Engineer: The target is a PTS HPr component family protein from Desmospora: MRVERTLYVERIWSIQEMAVFVSMARELDNPITLEYRSGTANGKGLLGIVSLMMKVTTGETIRLVVSGSGASDAMAALLKQLPLGIVADPKNQNCVSHTL

The starting antibody Fv is: VH: QVHLQQSGAELMKPGASVKISCKATGYNFIIYYMEWVKQRPGHGLEWLGEIKPAFNNTHYNEKFKGKATFTTDTSSNTAYMQLSSLTSEDSAVYYCSRKDLYRNKLYWGQGTSVTVSS VL: DIVMTQATPSIPVTPGESVSISCRSNKSLLDPDGKYFLYWFLQRPGQSPRLLIFRASNRASGVPDRFSGSGSGTAFTLRISRVEAADVGIYFCLQLIQTPYTFGAGTKLELK

The two are predicted to dock like this:
């Protein structure tokens, strides 16, 4: 099971906001990945998230990917808890992938 | 193990302010929203808004903006709601609540009764 | 804002009967993942609400199988088979799809 969402970046996260996101991700059993262009980062690793997010500018999009059992519930939990300045893009929220 | 302990009942006069507390245990208080809910007899339940202690991220129901103010004290894992300029319409039971959408659970405090005398 | 409507304020019942409680929304409660963010609660006098059904059709832990939820889109039903005296109280629906989160006005289940 793989679920993904496009996130619109209204404001660049601080390192402290990135750490909060990582903390939330670590409380879920699911594999979690952020993607930006060709780059990816493990959502449970602060250094990777910091490295990826330093490349992002305001007005761009990133992709949040959750996989494994219960991916839809994990995605819902993450989306309801996103730091201010990152929002799910309503136009791209229809993308649900059931792979294999 | 998630527990939300609210402060005791309040008897208030019109025009005063009151501050209700909700002490959280059993989960990471800083990274999750705390919800506030009002219940009046005959008016059901109304969501007042929510606050995440990390960075004081807040969302108010517009109906209650200016009436209710949310704060937190992260050193004591306690959320607060202040109600200002009290009227009889503020007489209600107020709940704090935490939603856990991953585990599909909602946790509620025991409620705090506020009575505004006429 | 999403308006949640429970058209029936009170339902008198006799123990052993089956009952259905309706809840309607003025907008779809479906999220992009195909989940309905509709929740059912029971509140007994003097108690905090107790979750019965999550995401429209799933029983919460410890809830007897005589409680079931159904529905889709904007129309939802809580069914209670073989009503017991302990089922007396007020039943609310709640949507968690978007803020402000909103409740139905409640449906009181009373013994005849």
């Amino acid at each position: 099971m793989r679920v993904e969402r496009t996130l619109y970046v209204e404001r660049i996260w601080s390192i402290q906001e990135m750490a909060v996101f990582v903390s939330m991700a670590r409380e879920l059993d699911n594999p979690i990945t952020l993607e930006y262009r060709s780059g990816t980062a493990n959502g449970k690793g602060l250094l990777g998230i910091v490295s990826l997010m330093m490349k992002v500018t305001t007005g761009e999009t990133i992709r949040l990917v959750v996989s494994g059992s219960g991916a839809s519930d994990a995605m819902a939990a993450l989306l309801k808890q996103l730091p201010l300045g990152i929002v799910a893009d309503p136009k791209n929220q229809n993308c649900v992938s059931h792979t294999l | 193990q998630v527990h939300l302990q609210q402060s005791g009942a309040e008897l208030m006069k019109p025009g005063a302010s009151v501050k209700i507390s909700c002490k959280a245990t059993g989960y990471n208080f800083i990274i999750y929203y705390m919800e506030w809910v009002k219940q009046r007899p005959g008016h059901g339940l109304e969501w007042l808004g929510e606050i995440k202690p990390a960075f004081n991220n807040t969302h108010y129901n517009e109906k209650f903006k200016g009436k209710a103010t949310f704060t937190t004290d992260t050193s004591s894992n306690t959320a607060y709601m202040q109600l200002s300029s009290l009227t009889s319409e503020d007489s209600a039971v107020y709940y704090c609540s935490r939603k856990d959408l991953y585990r599909n659970k909602l946790y509620w405090g025991q409620g705090t009764s506020v009575t505004v005398s006429s | 804002d999403i308006v949640m409507t429970q058209a029936t304020p009170s339902i008198p019942v006799t123990p052993g009967e089956s009952v259905s409680i309706s809840c309607r929304s003025n907008k779809s409660l479906l999220d992009p993942d195909g989940k309905y963010f509709l929740y059912w609660f029971l509140q007994r006098p003097g108690q905090s609400p107790r979750l019965l059904i999550f995401r429209a059709s799933n029983r919460a832990s410890g809830v007897p199988d005589r409680f079931s939820g159904s529905g889709s889109g904007t129309a939802f039903t809580l069914r209670i088979s073989r009503v017991e005296a302990a089922d007396v109280g007020i039943y609310f629906c709640l949507q968690l799809i978007q803020t402000p989160y909103t409740f139905g006005a409640g449906t009181k289940l009373e013994l005849k």

How does it sit?

Analyst: The heavy chain (HC) lies against target helix residues Val20 to Glu27 and Gln81, with its CDR-H3 reaching the loop at Leu28 to Asn30. The light chain (LC) meets Arg5 and the helix from Ser72 to Lys80. Numbering is sequential along each chain, and residues without an HC or LC label are the target's. All structures and binding effects here come from prediction rather than measurement.

Engineer: With that design as the template, what does HC Y102K do?

Analyst: HC Tyr102, in CDR-H3, packs against Leu28, Asp73 and Ala74 and hydrogen-bonds to Asn30 and the Asp29 backbone. Lysine is expected to hurt badly. No reliable binding arrangement emerges, perhaps because a flexible charged chain cannot replace the ring.

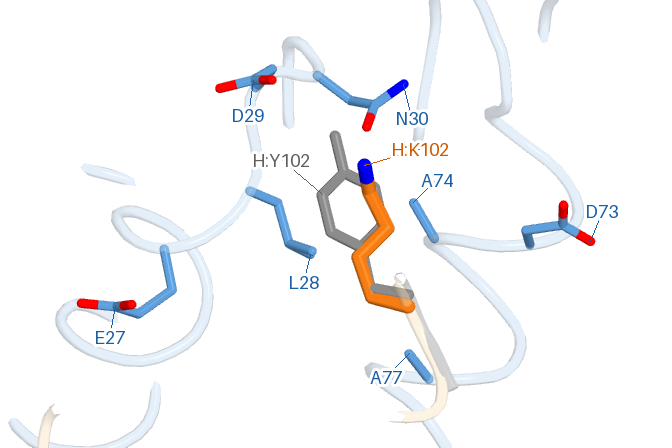
HC Y102K near Leu28, Asp29 and Asn30, with the old side chain gray, the new one orange and target residues blue. These views use one predicted model apiece and draw its polar contacts as dashes; the discussion ignores those that don't recur across predictions.

Engineer: And HC Y102R?

Analyst: It removes the same tyrosine contacts, and predicted binding is far weaker. The pose is again uncertain. Nearby acidic residues are apparently not enough to make a positive charge useful.

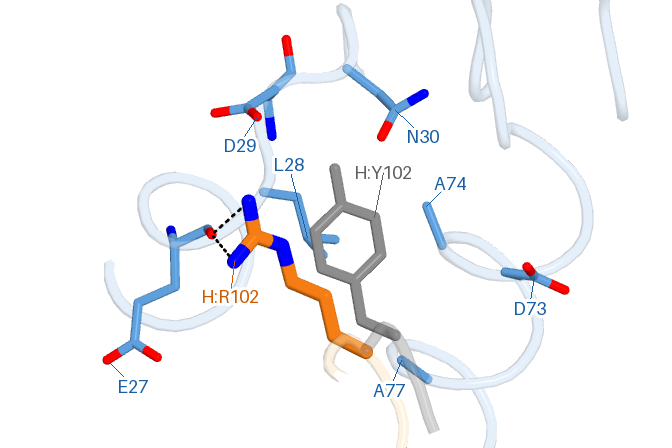
HC Y102R near Leu28, Asp29 and Asp73.

Engineer: What about LC D33W?

Analyst: LC Asp33, in CDR-L1, forms a salt bridge with Arg5 and touches Ser72. The calculation disfavors the mutation. Tryptophan spreads across Val3, Arg5, Ser72, Met75, Leu79 and His98, but that surface seemingly cannot repay the lost charge pair.

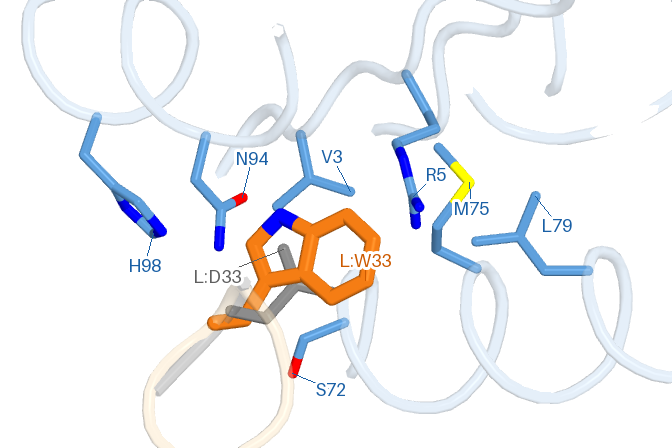
LC D33W among Val3, Arg5, Met75 and Leu79.

Engineer: How does HC Y102D fare?

Analyst: It gives up the tyrosine's packing and its hydrogen bonds to the loop, and is strongly disfavored by the calculation. The pose cannot be trusted. With both charges faring poorly, losing the ring looks like the shared problem.

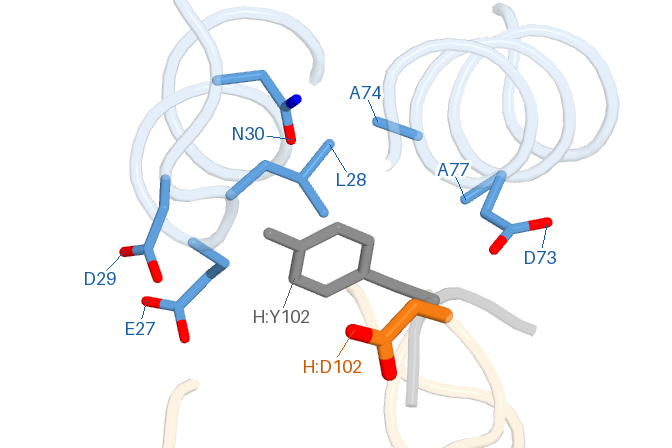
HC Y102D near Asp29, Asn30 and Asp73.

Engineer: What happens with HC I31V?

Analyst: HC Ile31, in CDR-H1, rests on Val20, Ser23 and Met24. Predicted binding is weaker. Valine retains only Met24, and HC Tyr32 loses its hydrogen bond to Glu27. The shorter side chain probably underfills this patch.

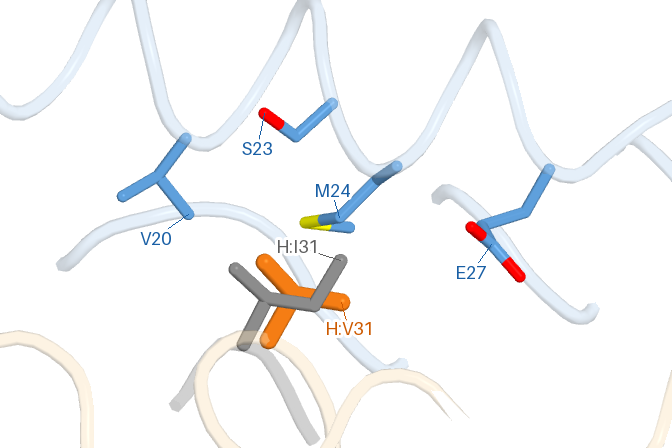
HC I31V beside Val20, Ser23 and Met24.

Engineer: And LC K35N?

Analyst: LC Lys35, in CDR-L1, only grazes Ser72. The prediction is essentially unchanged. Asparagine is just as peripheral, so the template stays.

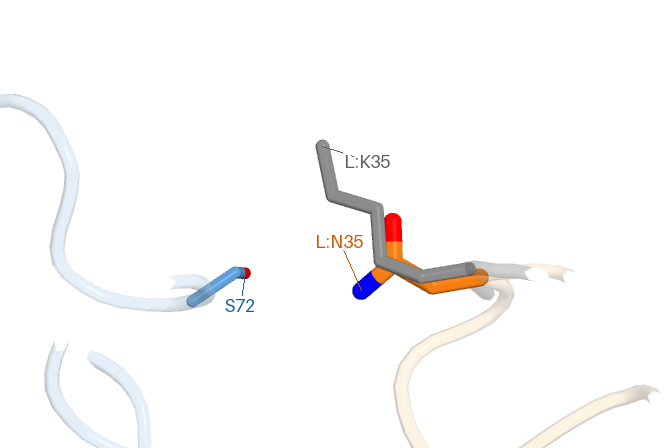
LC K35N beside Ser72.

Engineer: What does LC F37W do?

Analyst: LC Phe37, also in CDR-L1, lies on Ala76. The mutation is expected to help, and this candidate becomes the template. Tryptophan covers both Ala76 and Lys80, while LC Lys35 settles against Ser72 and HC Tyr102 loses Asp73. The larger ring plausibly uses the hydrocarbon part of Lys80 as a packing surface.

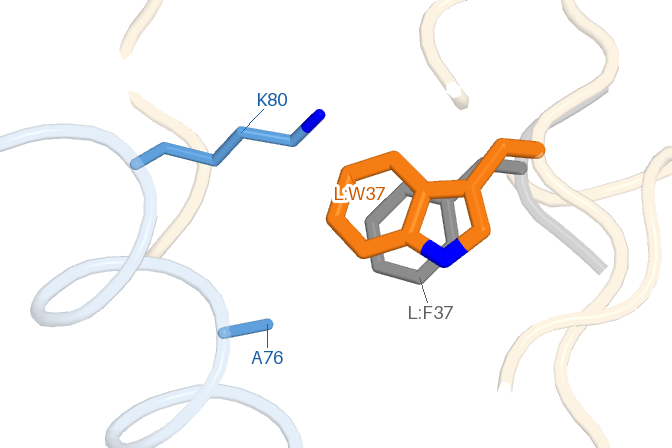
LC F37W against Ala76 and Lys80.

Engineer: How about HC I31K?

Analyst: It replaces the isoleucine on Val20, Ser23 and Met24, and predicted binding is much weaker. Yet lysine keeps those contacts, hydrogen-bonds to Ser23 and forms a salt bridge with Glu27. The contacts do not explain this, though partly burying a charge may be costly.

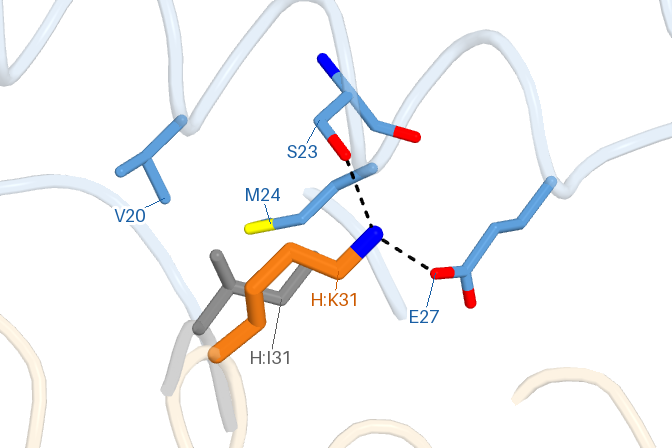
HC I31K beside Ser23, Met24 and Glu27.

Engineer: And HC K52N?

Analyst: HC Lys52, in CDR-H2, hydrogen-bonds to the Gln81 backbone. The calculation favors asparagine, which joins LC Trp37 in the new template. The pose shifts: HC Asn52, HC Tyr33 and HC Phe55 all pack against Pro83, and the HC Ala54 backbone bonds to Gln16, while HC Tyr33 gives up its bond to Gln81. The shorter, neutral side chain probably lets these loops close around the proline.

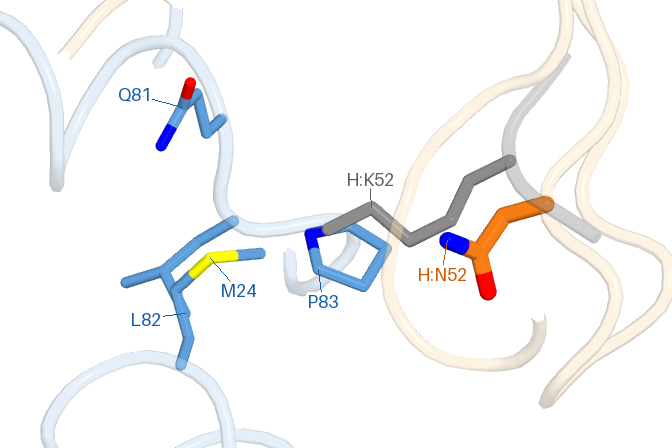
HC K52N near Gln81 and Pro83.

Engineer: What comes of HC L101Q?

Analyst: HC Leu101, in CDR-H3, packs against Ala77, Lys80 and Gln81, and its backbone bonds to Gln81. Glutamine is expected to hurt. It hydrogen-bonds to Lys80, but the packing goes, the pose moves and HC Tyr32 leaves Glu27. This helix face seems to prefer a nonpolar partner.

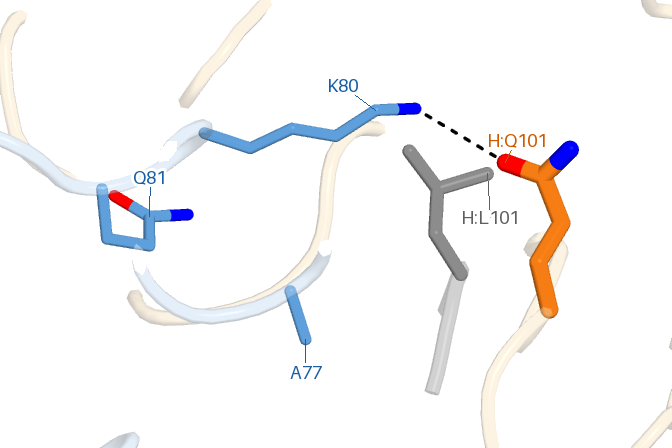
HC L101Q beside Ala77, Lys80 and Gln81.

Engineer: And LC W37E?

Analyst: LC Trp37 covers Ala76 and Lys80. The calculation strongly disfavors glutamate. It makes a salt bridge with Lys80 but abandons the packing, and CDR-H1 loses contacts with Val20, Met24 and Glu27. Aromatic coverage appears more valuable here than charge pairing.

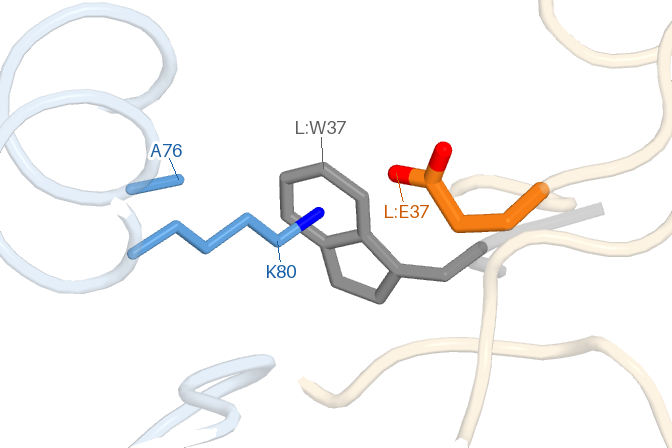
LC W37E near Ala76 and Lys80.

Engineer: What about LC I97Y?

Analyst: LC Ile97, in CDR-L3, hydrogen-bonds to Lys80 through its backbone. Predicted binding is about the same, and the template stands. Tyrosine keeps that bond, which presumably depends little on the side chain.

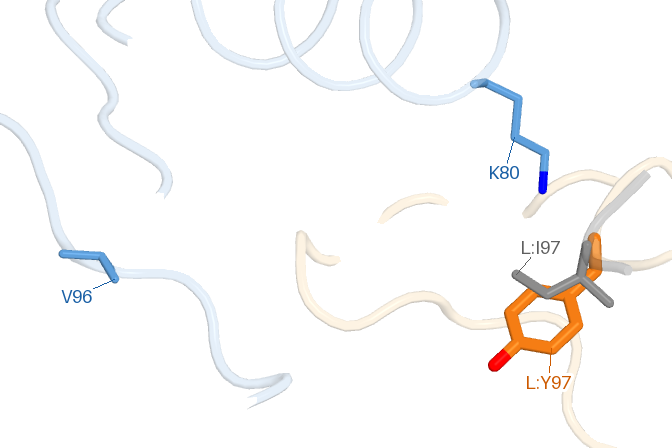
LC I97Y near Lys80 and Val96.

Engineer: How does HC Y33L do?

Analyst: HC Tyr33, in CDR-H1, now rests on Pro83. Leucine is expected to hurt considerably. It still touches the proline, but HC Phe55 no longer does, and HC Tyr32 loses its packing on Glu27. Aromatic rings stack well on proline, and this one may also support its neighbors.

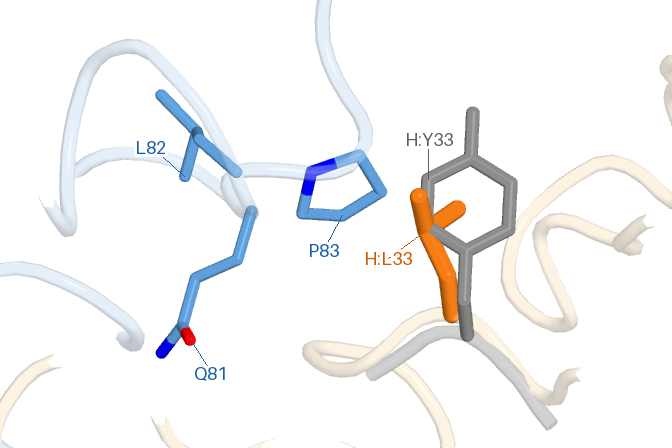
HC Y33L beside Pro83.

Engineer: And HC Y102Q?

Analyst: In this template, HC Tyr102 packs against Leu28 and Ala74 and bonds to Asp29 and Asn30. Predicted binding weakens. Glutamine keeps Leu28 but bonds to Gln81 and the Met24 backbone instead, while HC Arg103 pairs with Glu27. Neutrality may soften the loss, but tyrosine's combination of ring and reach seems to fit best.

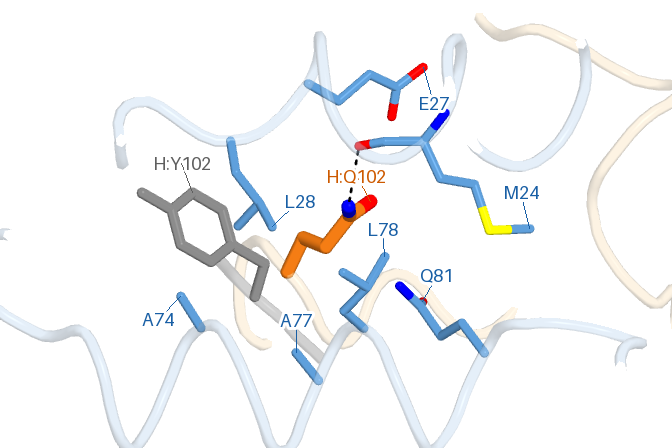
HC Y102Q among Met24, Leu28 and Gln81.

Engineer: What does HC I31F do?

Analyst: HC Ile31 currently touches Val20, Ser23, Met24 and Glu27. Phenylalanine is heavily disfavored by the calculation. It retains Ser23 and Glu27 but loses the hydrophobic Val20 and Met24. With smaller, charged and aromatic replacements all trailing, isoleucine's particular shape probably matters.

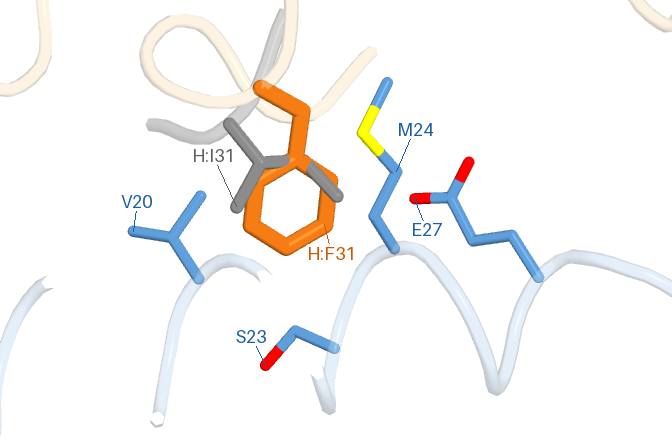
HC I31F near Val20, Ser23, Met24 and Glu27.

Engineer: How about HC Y33R?

Analyst: It removes the ring lying on Pro83, and is expected to hurt. Arginine bonds to the Lys80 and Leu82 backbones and touches His98, but leaves the proline, and HC Ala54 loses its bond to Gln16. Those new bonds may explain why it suffers less than leucine, without replacing the ring.

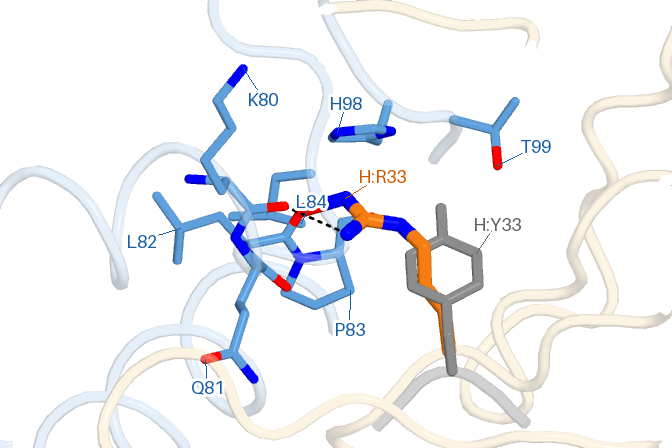
HC Y33R near Lys80, Leu82, Pro83 and His98.

Engineer: And HC N28I?

Analyst: HC Asn28, in CDR-H1, just brushes Ser23. The calculation shows no clear preference, so the template is kept. Isoleucine merely skims Glu27, suggesting this position lies at the rim.

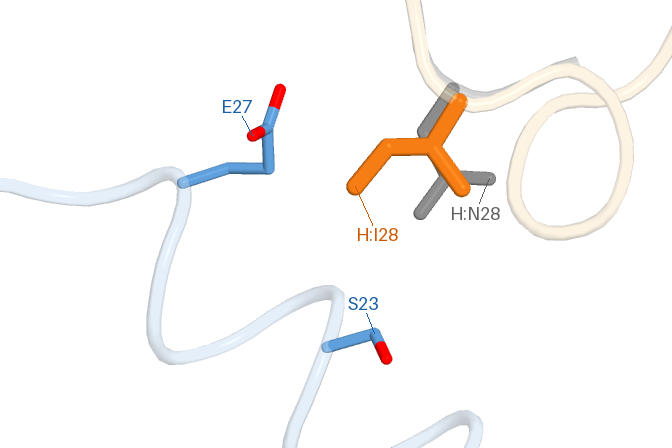
HC N28I near Ser23 and Glu27.

Engineer: Which design comes out best overall?

Analyst: The one carrying LC F37W and HC K52N, with a confidently modelled interface and predicted binding far stronger than the start: VH: QVHLQQSGAELMKPGASVKISCKATGYNFIIYYMEWVKQRPGHGLEWLGEINPAFNNTHYNEKFKGKATFTTDTSSNTAYMQLSSLTSEDSAVYYCSRKDLYRNKLYWGQGTSVTVSS VL: DIVMTQATPSIPVTPGESVSISCRSNKSLLDPDGKYWLYWFLQRPGQSPRLLIFRASNRASGVPDRFSGSGSGTAFTLRISRVEAADVGIYFCLQLIQTPYTFGAGTKLELK

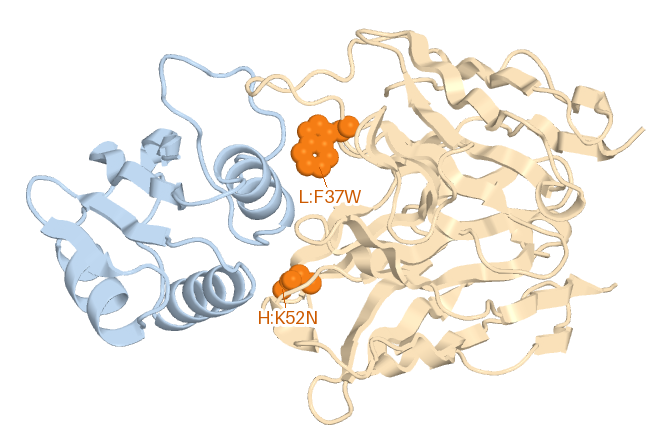
The whole final complex, with the target pale blue, the binder pale orange and side chains that differ from the start as orange spheres.

Engineer: What does this target want from a binder?

Analyst: The predictions favor well-fitted nonpolar and aromatic side chains: HC Ile31 on Val20 and Met24, HC Leu101 on Ala77 and Lys80, and LC Trp37 over Ala76 and Lys80. They favor HC Tyr102 for combining packing with hydrogen bonds to the Asp29 and Asn30 loop. Around Pro83, they prefer aromatic HC Tyr33 beside short, neutral HC Asn52, and opposite Arg5, acidic LC Asp33. HC position 28 and LC positions 35 and 97 tolerate the substitutions tried.

They argue against charges at HC position 102, resizing HC Ile31, swapping the Arg5 salt bridge for bulk, and trading good packing for new hydrogen bonds or salt bridges.